Editing a nanobody against bacterial holo-[acyl-carrier-protein] synthase

A leucine sits in a loop of bacterial holo-[acyl-carrier-protein] synthase, beside a helical surface where arginines surround a cluster of aromatic side chains. This site was the target for a nanobody (VHH). All structures and effects on binding described here were computed, and none was measured.

Target sequence: MPVVGVGTDVADVARFARLLERGGQRFLERWFRPTEVEWLNTKKARARHTAAQFAAKEAALKAVRVPDLGPVRWREIEITHGLHGSPGVVVHGSVRELADAAGVSDFHLALWHDDRVATATVVAVSEPARQLP

Starting nanobody: QVQLQESGGGLVQAGGSLRLSCAASGNLSGLLGMGWYRQAPGKERELVAGISRGGRTYYADSVKGRFTISRDNAKNTVYLQMNSLKPEDTAVYYCAVVLYSDSPDNLREKYWGQGTQVTVSS

Predicted complex (target, then binder):
């Protein structure tokens, strides 16, 4: 799978603790999709997991080369958790259009976090070119 | 509070060059990126070029290969080298910076310069 782009981000857990304290459920619902909000609400260490989800969205934007200065539709970048809790990225709407224009067919996501920081790396890949015999 | 000081605009003949600069000062904690927008009369303001905290660059298709953005981290200054200028590049150019915000209502905060006129004559 050819690599189209790679993005990484580091998020401060304390920042997300403050954002959650100030905005509560309205903060989550404003910036995350319903499926993400449901998942985050199951977590005891909610600030840590929210920071990780946000770092993943930032890393995904970087991987598809969305400009940092441009508007960001955060709910169009969905962080999913599979059957065994494996994280993934699904993009929607205008972010999907940008990813498609960049030739992105899939994303791979790696997360790490503790009580102070959350990190994310996203690799955006394209389908392999069809090889001739 | 963030303050932006722009310079380098002016009048130039088609095919010419200009270099814009923008010095940012104040509290830049959480800086995500810096760059340039432009707005021609009757048009919406558009992102022209940007440079992230990590050094990644973005260019609008209309300026690729002609404009180069760069940054001096020690001075918190961003530059836009504009070569092979065309009359359609005529616009007010605005410096912008984007920072993380601690507000739950705005995850990012954008600050603008006052703008500098670039006029490209035939």
């Amino acid at each position: 799978m050819p690599v189209v782009g790679v993005g990484t981000d580091v998020a401060d857990v304390a920042r997300f603790a403050r954002l959650l304290e100030r905005g509560g459920q309205r903060f989550l619902e404003r910036w995350f999709r319903p499926t993400e909000v449901e998942w985050l609400n199951t977590k005891k260490a909610r600030a840590r997991h929210t920071a990780a989800q946000f770092a993943a969205k930032e890393a995904a934007l970087k991987a598809v080369r969305v400009p940092d200065l441009g508007p960001v539709r955060w709910r169009e970048i969905e962080i999913t958790h599979g059957l065994h809790g494996s994280p993934g990225v699904v993009v929607h709407g205008s972010v999907r259009e940008l990813a498609d224009a960049a030739g992105v067919s899939d994303f791979h996501l790696a997360l790490w976090h503790d009580d102070r920081v959350a990190t994310a790396t996203v690799v955006a890949v394209s389908e392999p070119a069809r090889q001739l015999p | 509070q963030v303050q932006l000081q722009e310079s380098g605009g002016g009048l130039v003949q088609a095919g010419g060059s200009l270099r814009l600069s923008c010095a940012a000062s104040g509290n830049l904690s959480g800086l995500l990126g810096m760059g340039w927008y432009r707005q021609a009369p009757g048009k919406e303001r558009e992102l022209v070029a940007g440079i992230s905290r990590g050094g990644r660059t973005y260019y609008a298709d209309s300026v690729k290969g002609r404009f180069t953005i760069s940054r001096d981290n020690a001075k918190n200054t961003v530059y836009l080298q504009m070569n092979s200028l065309k009359p359609e590049d005529t616009a007010v150019y605005y410096c912008a910076v984007v920072l993380y915000s601690d507000s739950p209502d705005n995850l990012r905060e954008k600050y603008w310069g006052q703008g500098t006129q670039v006029t490209v004559s035939s």

Residues are numbered sequentially along each chain, not by an antibody convention. In the starting model, the nanobody's framework residues Tyr37 and Leu47 met the target loop bearing Leu69, while CDR3 lay across the helices. Each design was made from, and compared with, the best sequence so far, called the parent sequence.

Taken together, the CDR3 edits A96N/Y100F appeared to disfavor predicted binding. Binder position 96 only grazed target Leu69 with either side chain. Binder Tyr100 had hydrogen-bonded to target Asp9; phenylalanine, lacking the hydroxyl, lost that bond, although it kept contact with Arg15 and Phe54 and reached Leu19. The lost bond may have mattered, but the two edits could not be separated.

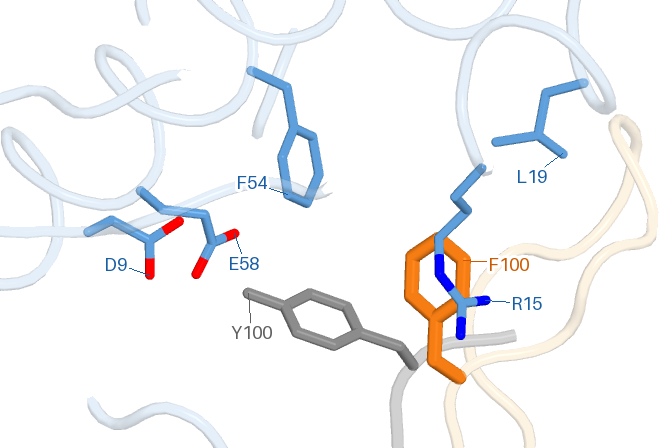
Y100F near target Asp9, Arg15 and Phe54, with the old side chain in gray, the new one in orange and target residues in blue. Dashes in these pictures mark polar contacts in a single prediction; the discussion ignores those that don't recur across predictions.

Per the model, L107F probably lowered affinity sharply. Leu107, in the binder's CDR3, had nestled among target Phe27, Trp31, Phe54 and Trp74. With phenylalanine, the nanobody could not be placed reliably, suggesting that this hydrophobic pocket had too little room for a rigid ring.

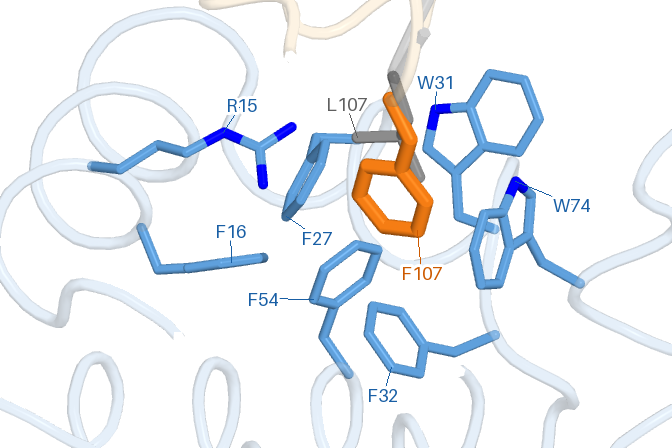
L107F among target Phe27, Trp31, Phe54 and Trp74.

R53H gave a binder predicted to be on par with the parent sequence. Arg53 of CDR2 had lain near the like-charged target Lys62, whereas histidine made no lasting contact. Removing that possible repulsion brought no evident gain, and the edit was not kept.

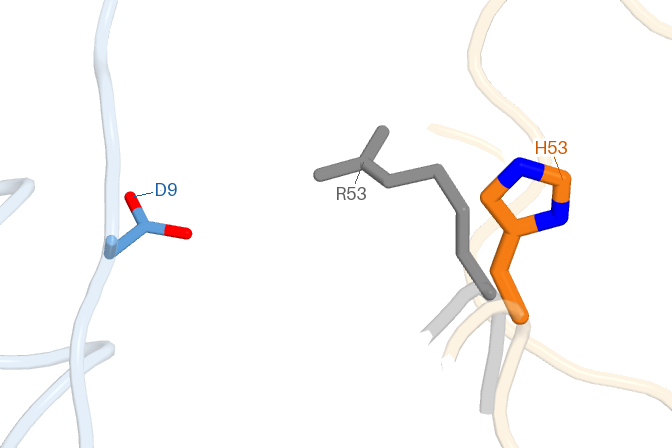
R53H, shown with target Asp9.

Applied to this binder, Y58W was predicted to be neutral for binding. Either ring at this CDR2 position rested against target Pro67, a common pairing of aromatic side chains with proline. The larger ring found no additional partner, so tyrosine stayed.

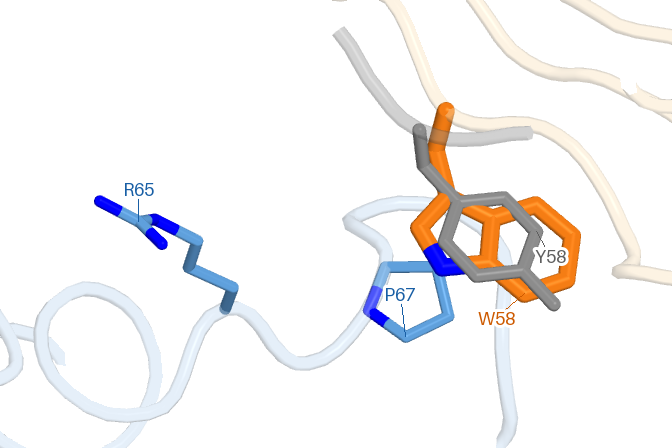
Y58W beside target Arg65 and Pro67.

In simulations of the complex, the R56Q/D102I variant was predicted to bind less favorably than the parent sequence. In CDR2, glutamine gave up the hydrogen bond from binder Arg56 to the backbone of target Lys62. In CDR3, isoleucine kept a backbone hydrogen bond to target Arg22 but lost Asp102's salt bridges with Arg15 and Arg18. Either loss could have contributed.

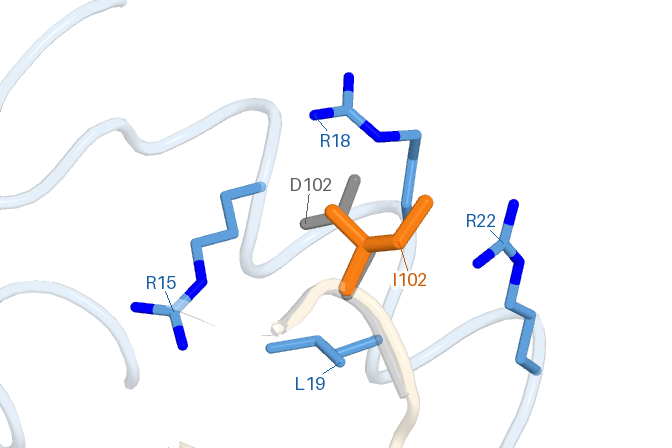
D102I near target Arg15, Arg18 and Arg22.

As a pair, G35L/D105M appeared to weaken modelled binding. Leu35 in CDR1 pressed against target Leu69, and Met105 in CDR3 added contacts with target Arg26, Phe27 and Arg30. However, binder Tyr37 lost its hydrogen bond to the Leu69 backbone, and binder Leu47 left Pro67 and Leu69. The new bulk may have displaced the target loop from the framework.

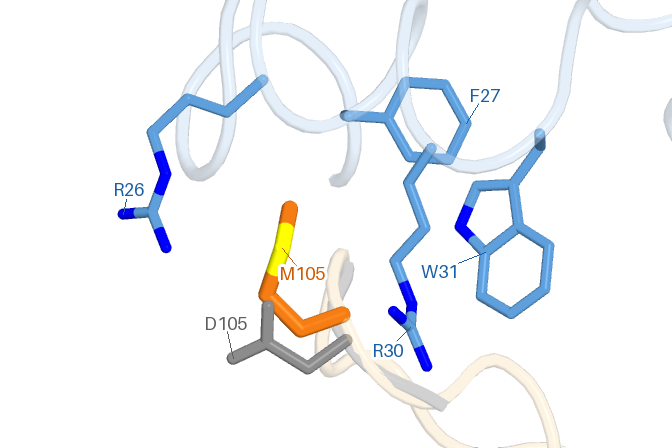
D105M near target Arg26, Phe27 and Arg30.

According to the model, Y58N/L107Y probably reduced affinity greatly. No dependable arrangement of the complex emerged. The binder had lost the ring that met target Pro67 and gained one at the aromatic pocket. The result echoed L107F, though asparagine may have shared the responsibility.

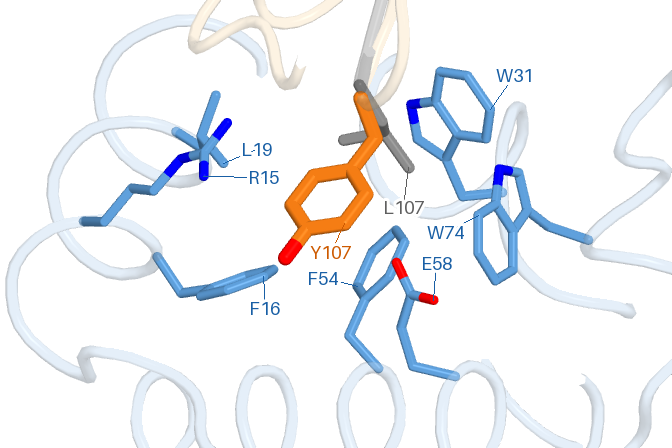
L107Y among target Trp31, Phe54, Glu58 and Trp74.

Y58I/P104F was predicted to make a much poorer binder than the parent sequence. Pro104 of CDR3 had fitted against target Leu19, Arg22, Gly23 and Phe27, with a backbone hydrogen bond to Trp31. Phenylalanine is larger and lacks proline's backbone constraint, while isoleucine removed the binder's ring beside target Pro67. The modelled complex was too uncertain to show which mattered.

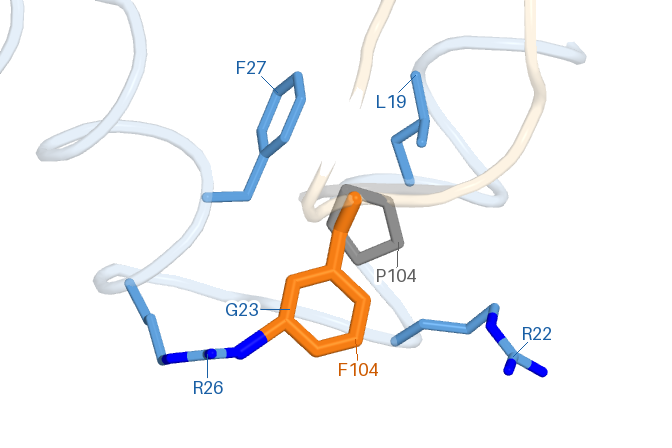
P104F near target Leu19, Arg22, Gly23 and Phe27.

The edit D102L was predicted to be detrimental to binding. Like isoleucine earlier, leucine preserved the backbone hydrogen bond to target Arg22 but could not form salt bridges with Arg15 and Arg18. Because this edit stood alone, it gave clearer evidence that the binder's negative charge suited these arginines.

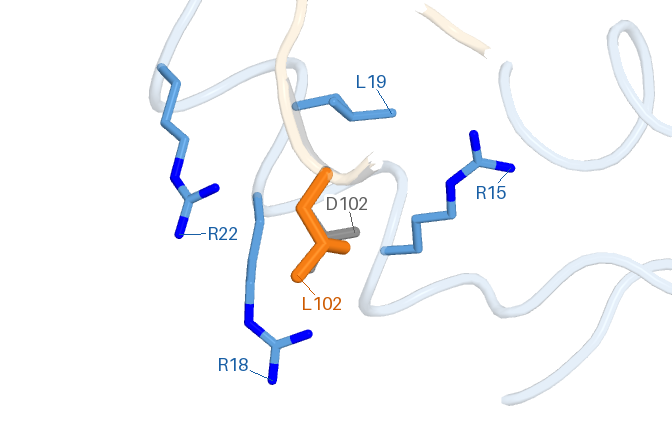
D102L near target Arg15, Arg18 and Arg22.

In simulations, the L107I variant was computed to bind about as favorably as the parent sequence. Isoleucine touched the same four target aromatics and also reached Arg15 and Leu19, while binder Tyr100 lost contact with target Phe54. The pocket seemed to accept an aliphatic side chain of this size with either branching pattern. Leucine was retained.

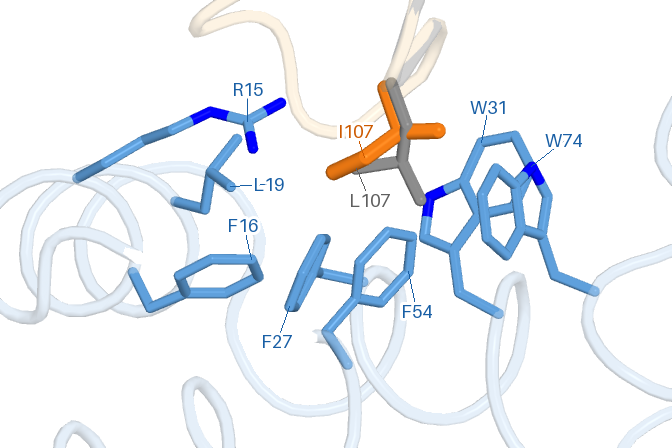
L107I among target Leu19, Phe27, Trp31, Phe54 and Trp74.

Taken together, R56M/R108S appeared to disfavor predicted binding strongly. Arg108 of CDR3 had formed a salt bridge with target Glu58, hydrogen-bonded to the Asp68 backbone and lain against Trp74. Serine has neither the reach nor the charge for that role, and methionine could not replace binder Arg56's hydrogen bond to target Lys62. No credible bound position was found, so the individual effects remained unknown.

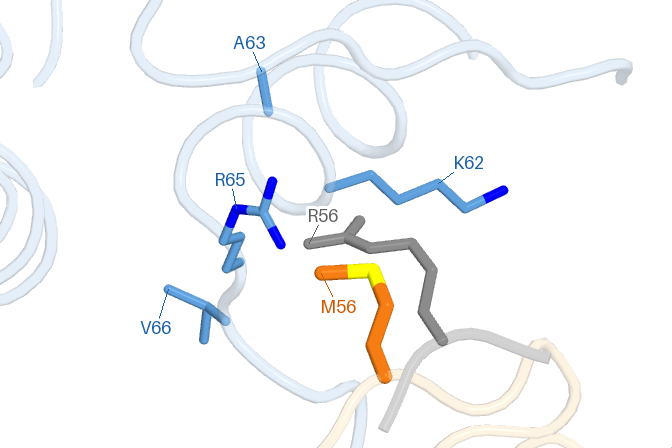
R56M near target Lys62, Arg65 and Val66.

Per the model, G33A probably boosted affinity. Glycine at this CDR1 position had scarcely reached target Leu69, whereas alanine contacted both Asp68 and Leu69. Binder Arg56 also gained a salt bridge with Asp68. A single methyl group apparently filled a small gap against the target loop, and this design became the parent sequence.

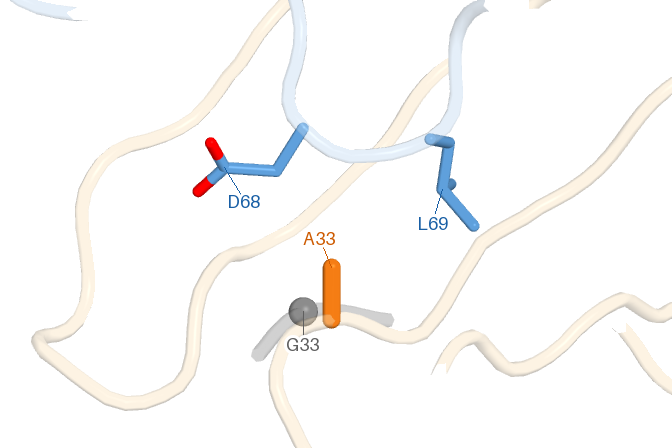
G33A beside target Asp68 and Leu69.

G50M/Y58N, both in CDR2, gave what was expected to be a far poorer binder than the new parent sequence. Methionine reached target Asp68 and Leu69, but binder Ala33 lost its contact with Asp68, and Asn58 did not hold Pro67 as tyrosine had. Crowding of the loop, loss of the ring, or both could have been responsible.

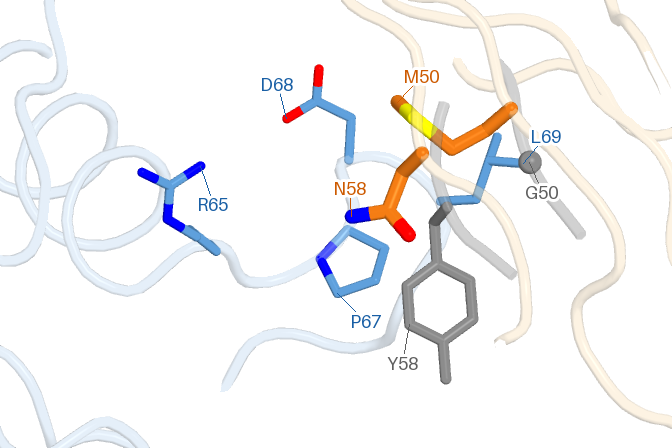
G50M/Y58N near target Pro67, Asp68 and Leu69.

Applied to this binder, A33D/Y100H was predicted to be highly detrimental. Binder Asp33 kept the loop contacts and hydrogen-bonded to the backbone of target Asp68, but it also brought two negative charges together. Binder His100 touched target Arg15 and no longer met Phe54. Repulsion at the loop was a plausible cause, although it was not isolated.

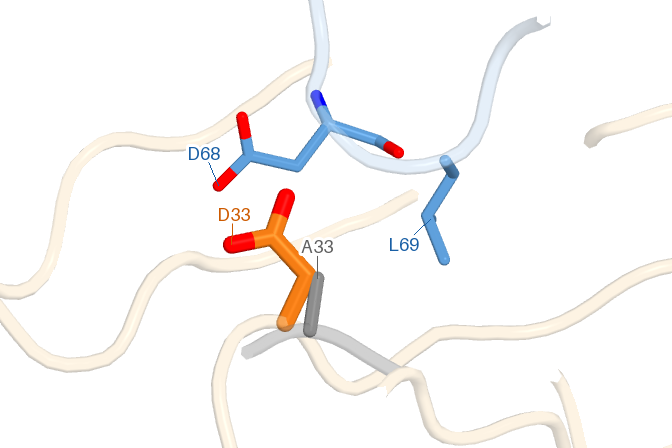
A33D beside target Asp68 and Leu69.

In the simulated complex, the G50R/R56K variant was predicted to bind much less favorably than the parent sequence. Binder Arg50 lay against target Leu69, but binder Leu47 lost that residue and Ala33 lost Asp68. Lysine at binder position 56, despite its charge, gave up the salt bridge to Asp68 and merely brushed target Val6. As with methionine, a long side chain at position 50 may have disturbed the fit around the loop.

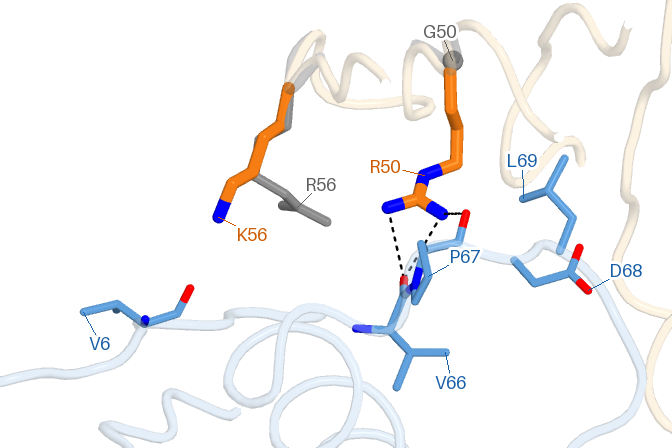
G50R/R56K near target Val6, Asp68 and Leu69, with the old binder laid onto the new pose.

In combination, P104K/R108K appeared to impair modelled binding severely, leaving the nanobody's placement uncertain. Lysine at binder position 104 replaced a compact ring with a flexible positive side chain near target Arg22. At position 108 it kept the charge but lacked arginine's flat guanidinium group, which is well suited to meeting both target Glu58 and Trp74. Either change might have unsettled CDR3.

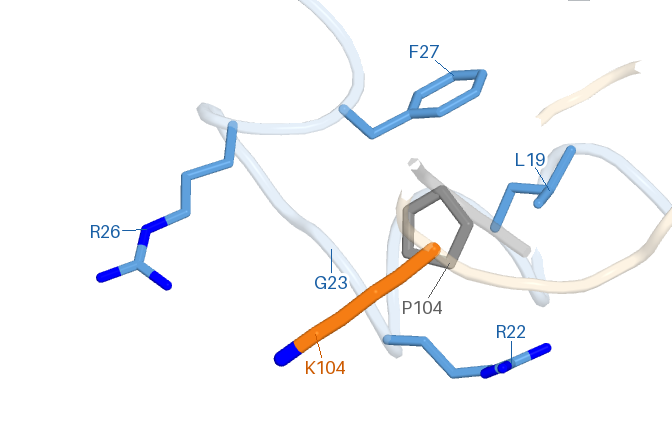
P104K near target Leu19, Arg22, Gly23 and Phe27.

According to the model, Y100R/S101T probably raised affinity, and both edits were carried forward. Binder Thr101 kept serine's backbone hydrogen bond to target Arg15. Binder Arg100 lay against Arg15 despite their like charges and gave up Phe54, while binder Leu107 lost contact with target Phe27. These contacts did not explain the gain, and neither edit could be credited alone.

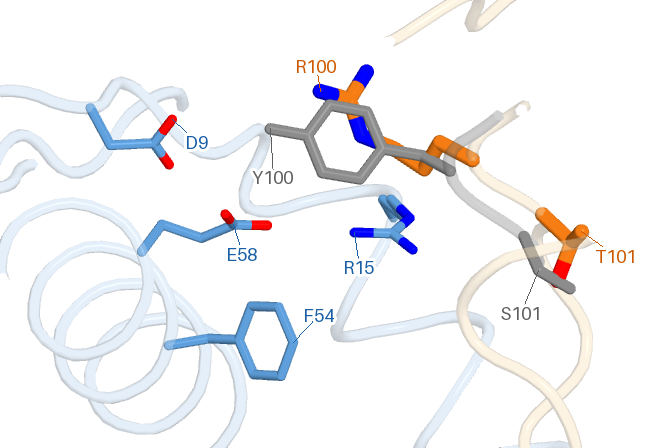
Y100R/S101T near target Asp9, Arg15, Phe54 and Glu58.

R56W/K110L gave a binder predicted to be better than the parent sequence, and it too was kept. Binder Trp56 exchanged the salt bridge with target Asp68 for contact with Leu61 and Arg65, whose hydrocarbon portions can suit a broad ring. In CDR3, Leu110 gave up lysine's hydrogen bond to the target Leu69 backbone. Meanwhile, binder Tyr58 gained hydrogen bonds to Asp68, and binder Tyr37 closed against the Leu69 side chain. The pair may have allowed the target loop to settle more snugly.

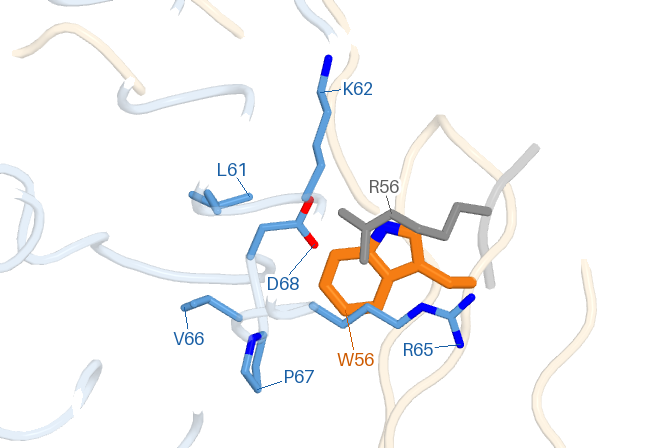
R56W near target Leu61, Arg65 and Asp68.

The best design therefore carried G33A/R56W/Y100R/S101T/K110L. It was predicted to bind far better than the starting nanobody, and its interface was modelled with confidence.

Final nanobody: QVQLQESGGGLVQAGGSLRLSCAASGNLSGLLAMGWYRQAPGKERELVAGISRGGWTYYADSVKGRFTISRDNAKNTVYLQMNSLKPEDTAVYYCAVVLRTDSPDNLRELYWGQGTQVTVSS

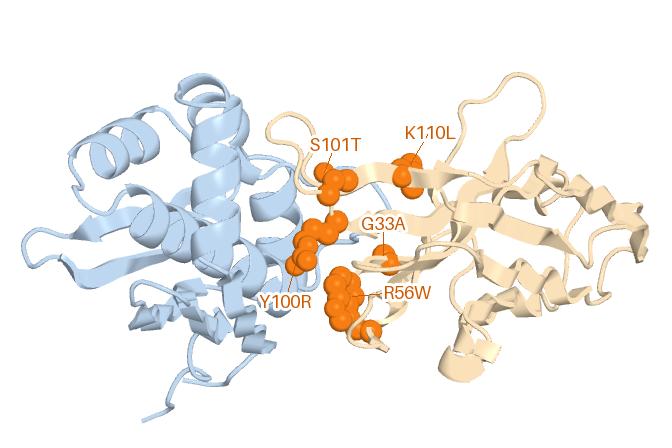
The whole final complex, with the target in pale blue, the binder in pale orange and side chains that differ from the start as orange spheres.

The predictions favored a binder that held both parts of this site. At the target loop, Leu69 was enclosed by binder Ala33, Tyr37, Leu47, Tyr58, Ala96 and Val98. Alanine suited position 33, an aromatic ring suited position 58 beside target Pro67, and the best design placed tryptophan at position 56 against target Leu61 and Arg65. Designs with bulk at binder positions 35 or 50, or an acid at 33, were disfavored, although each carried a second edit.

On the helices, the clearest predicted preferences were for leucine or isoleucine at binder position 107, rather than an aromatic ring, and for aspartate at 102, rather than a hydrophobic residue, opposite target Arg15 and Arg18. Paired edits also argued for keeping binder Pro104 against target Leu19 and Phe27, and binder Arg108 against target Glu58 and Trp74. Overall, the predictions favored preserving these CDR3 anchors and refining the fit around the target loop without crowding it.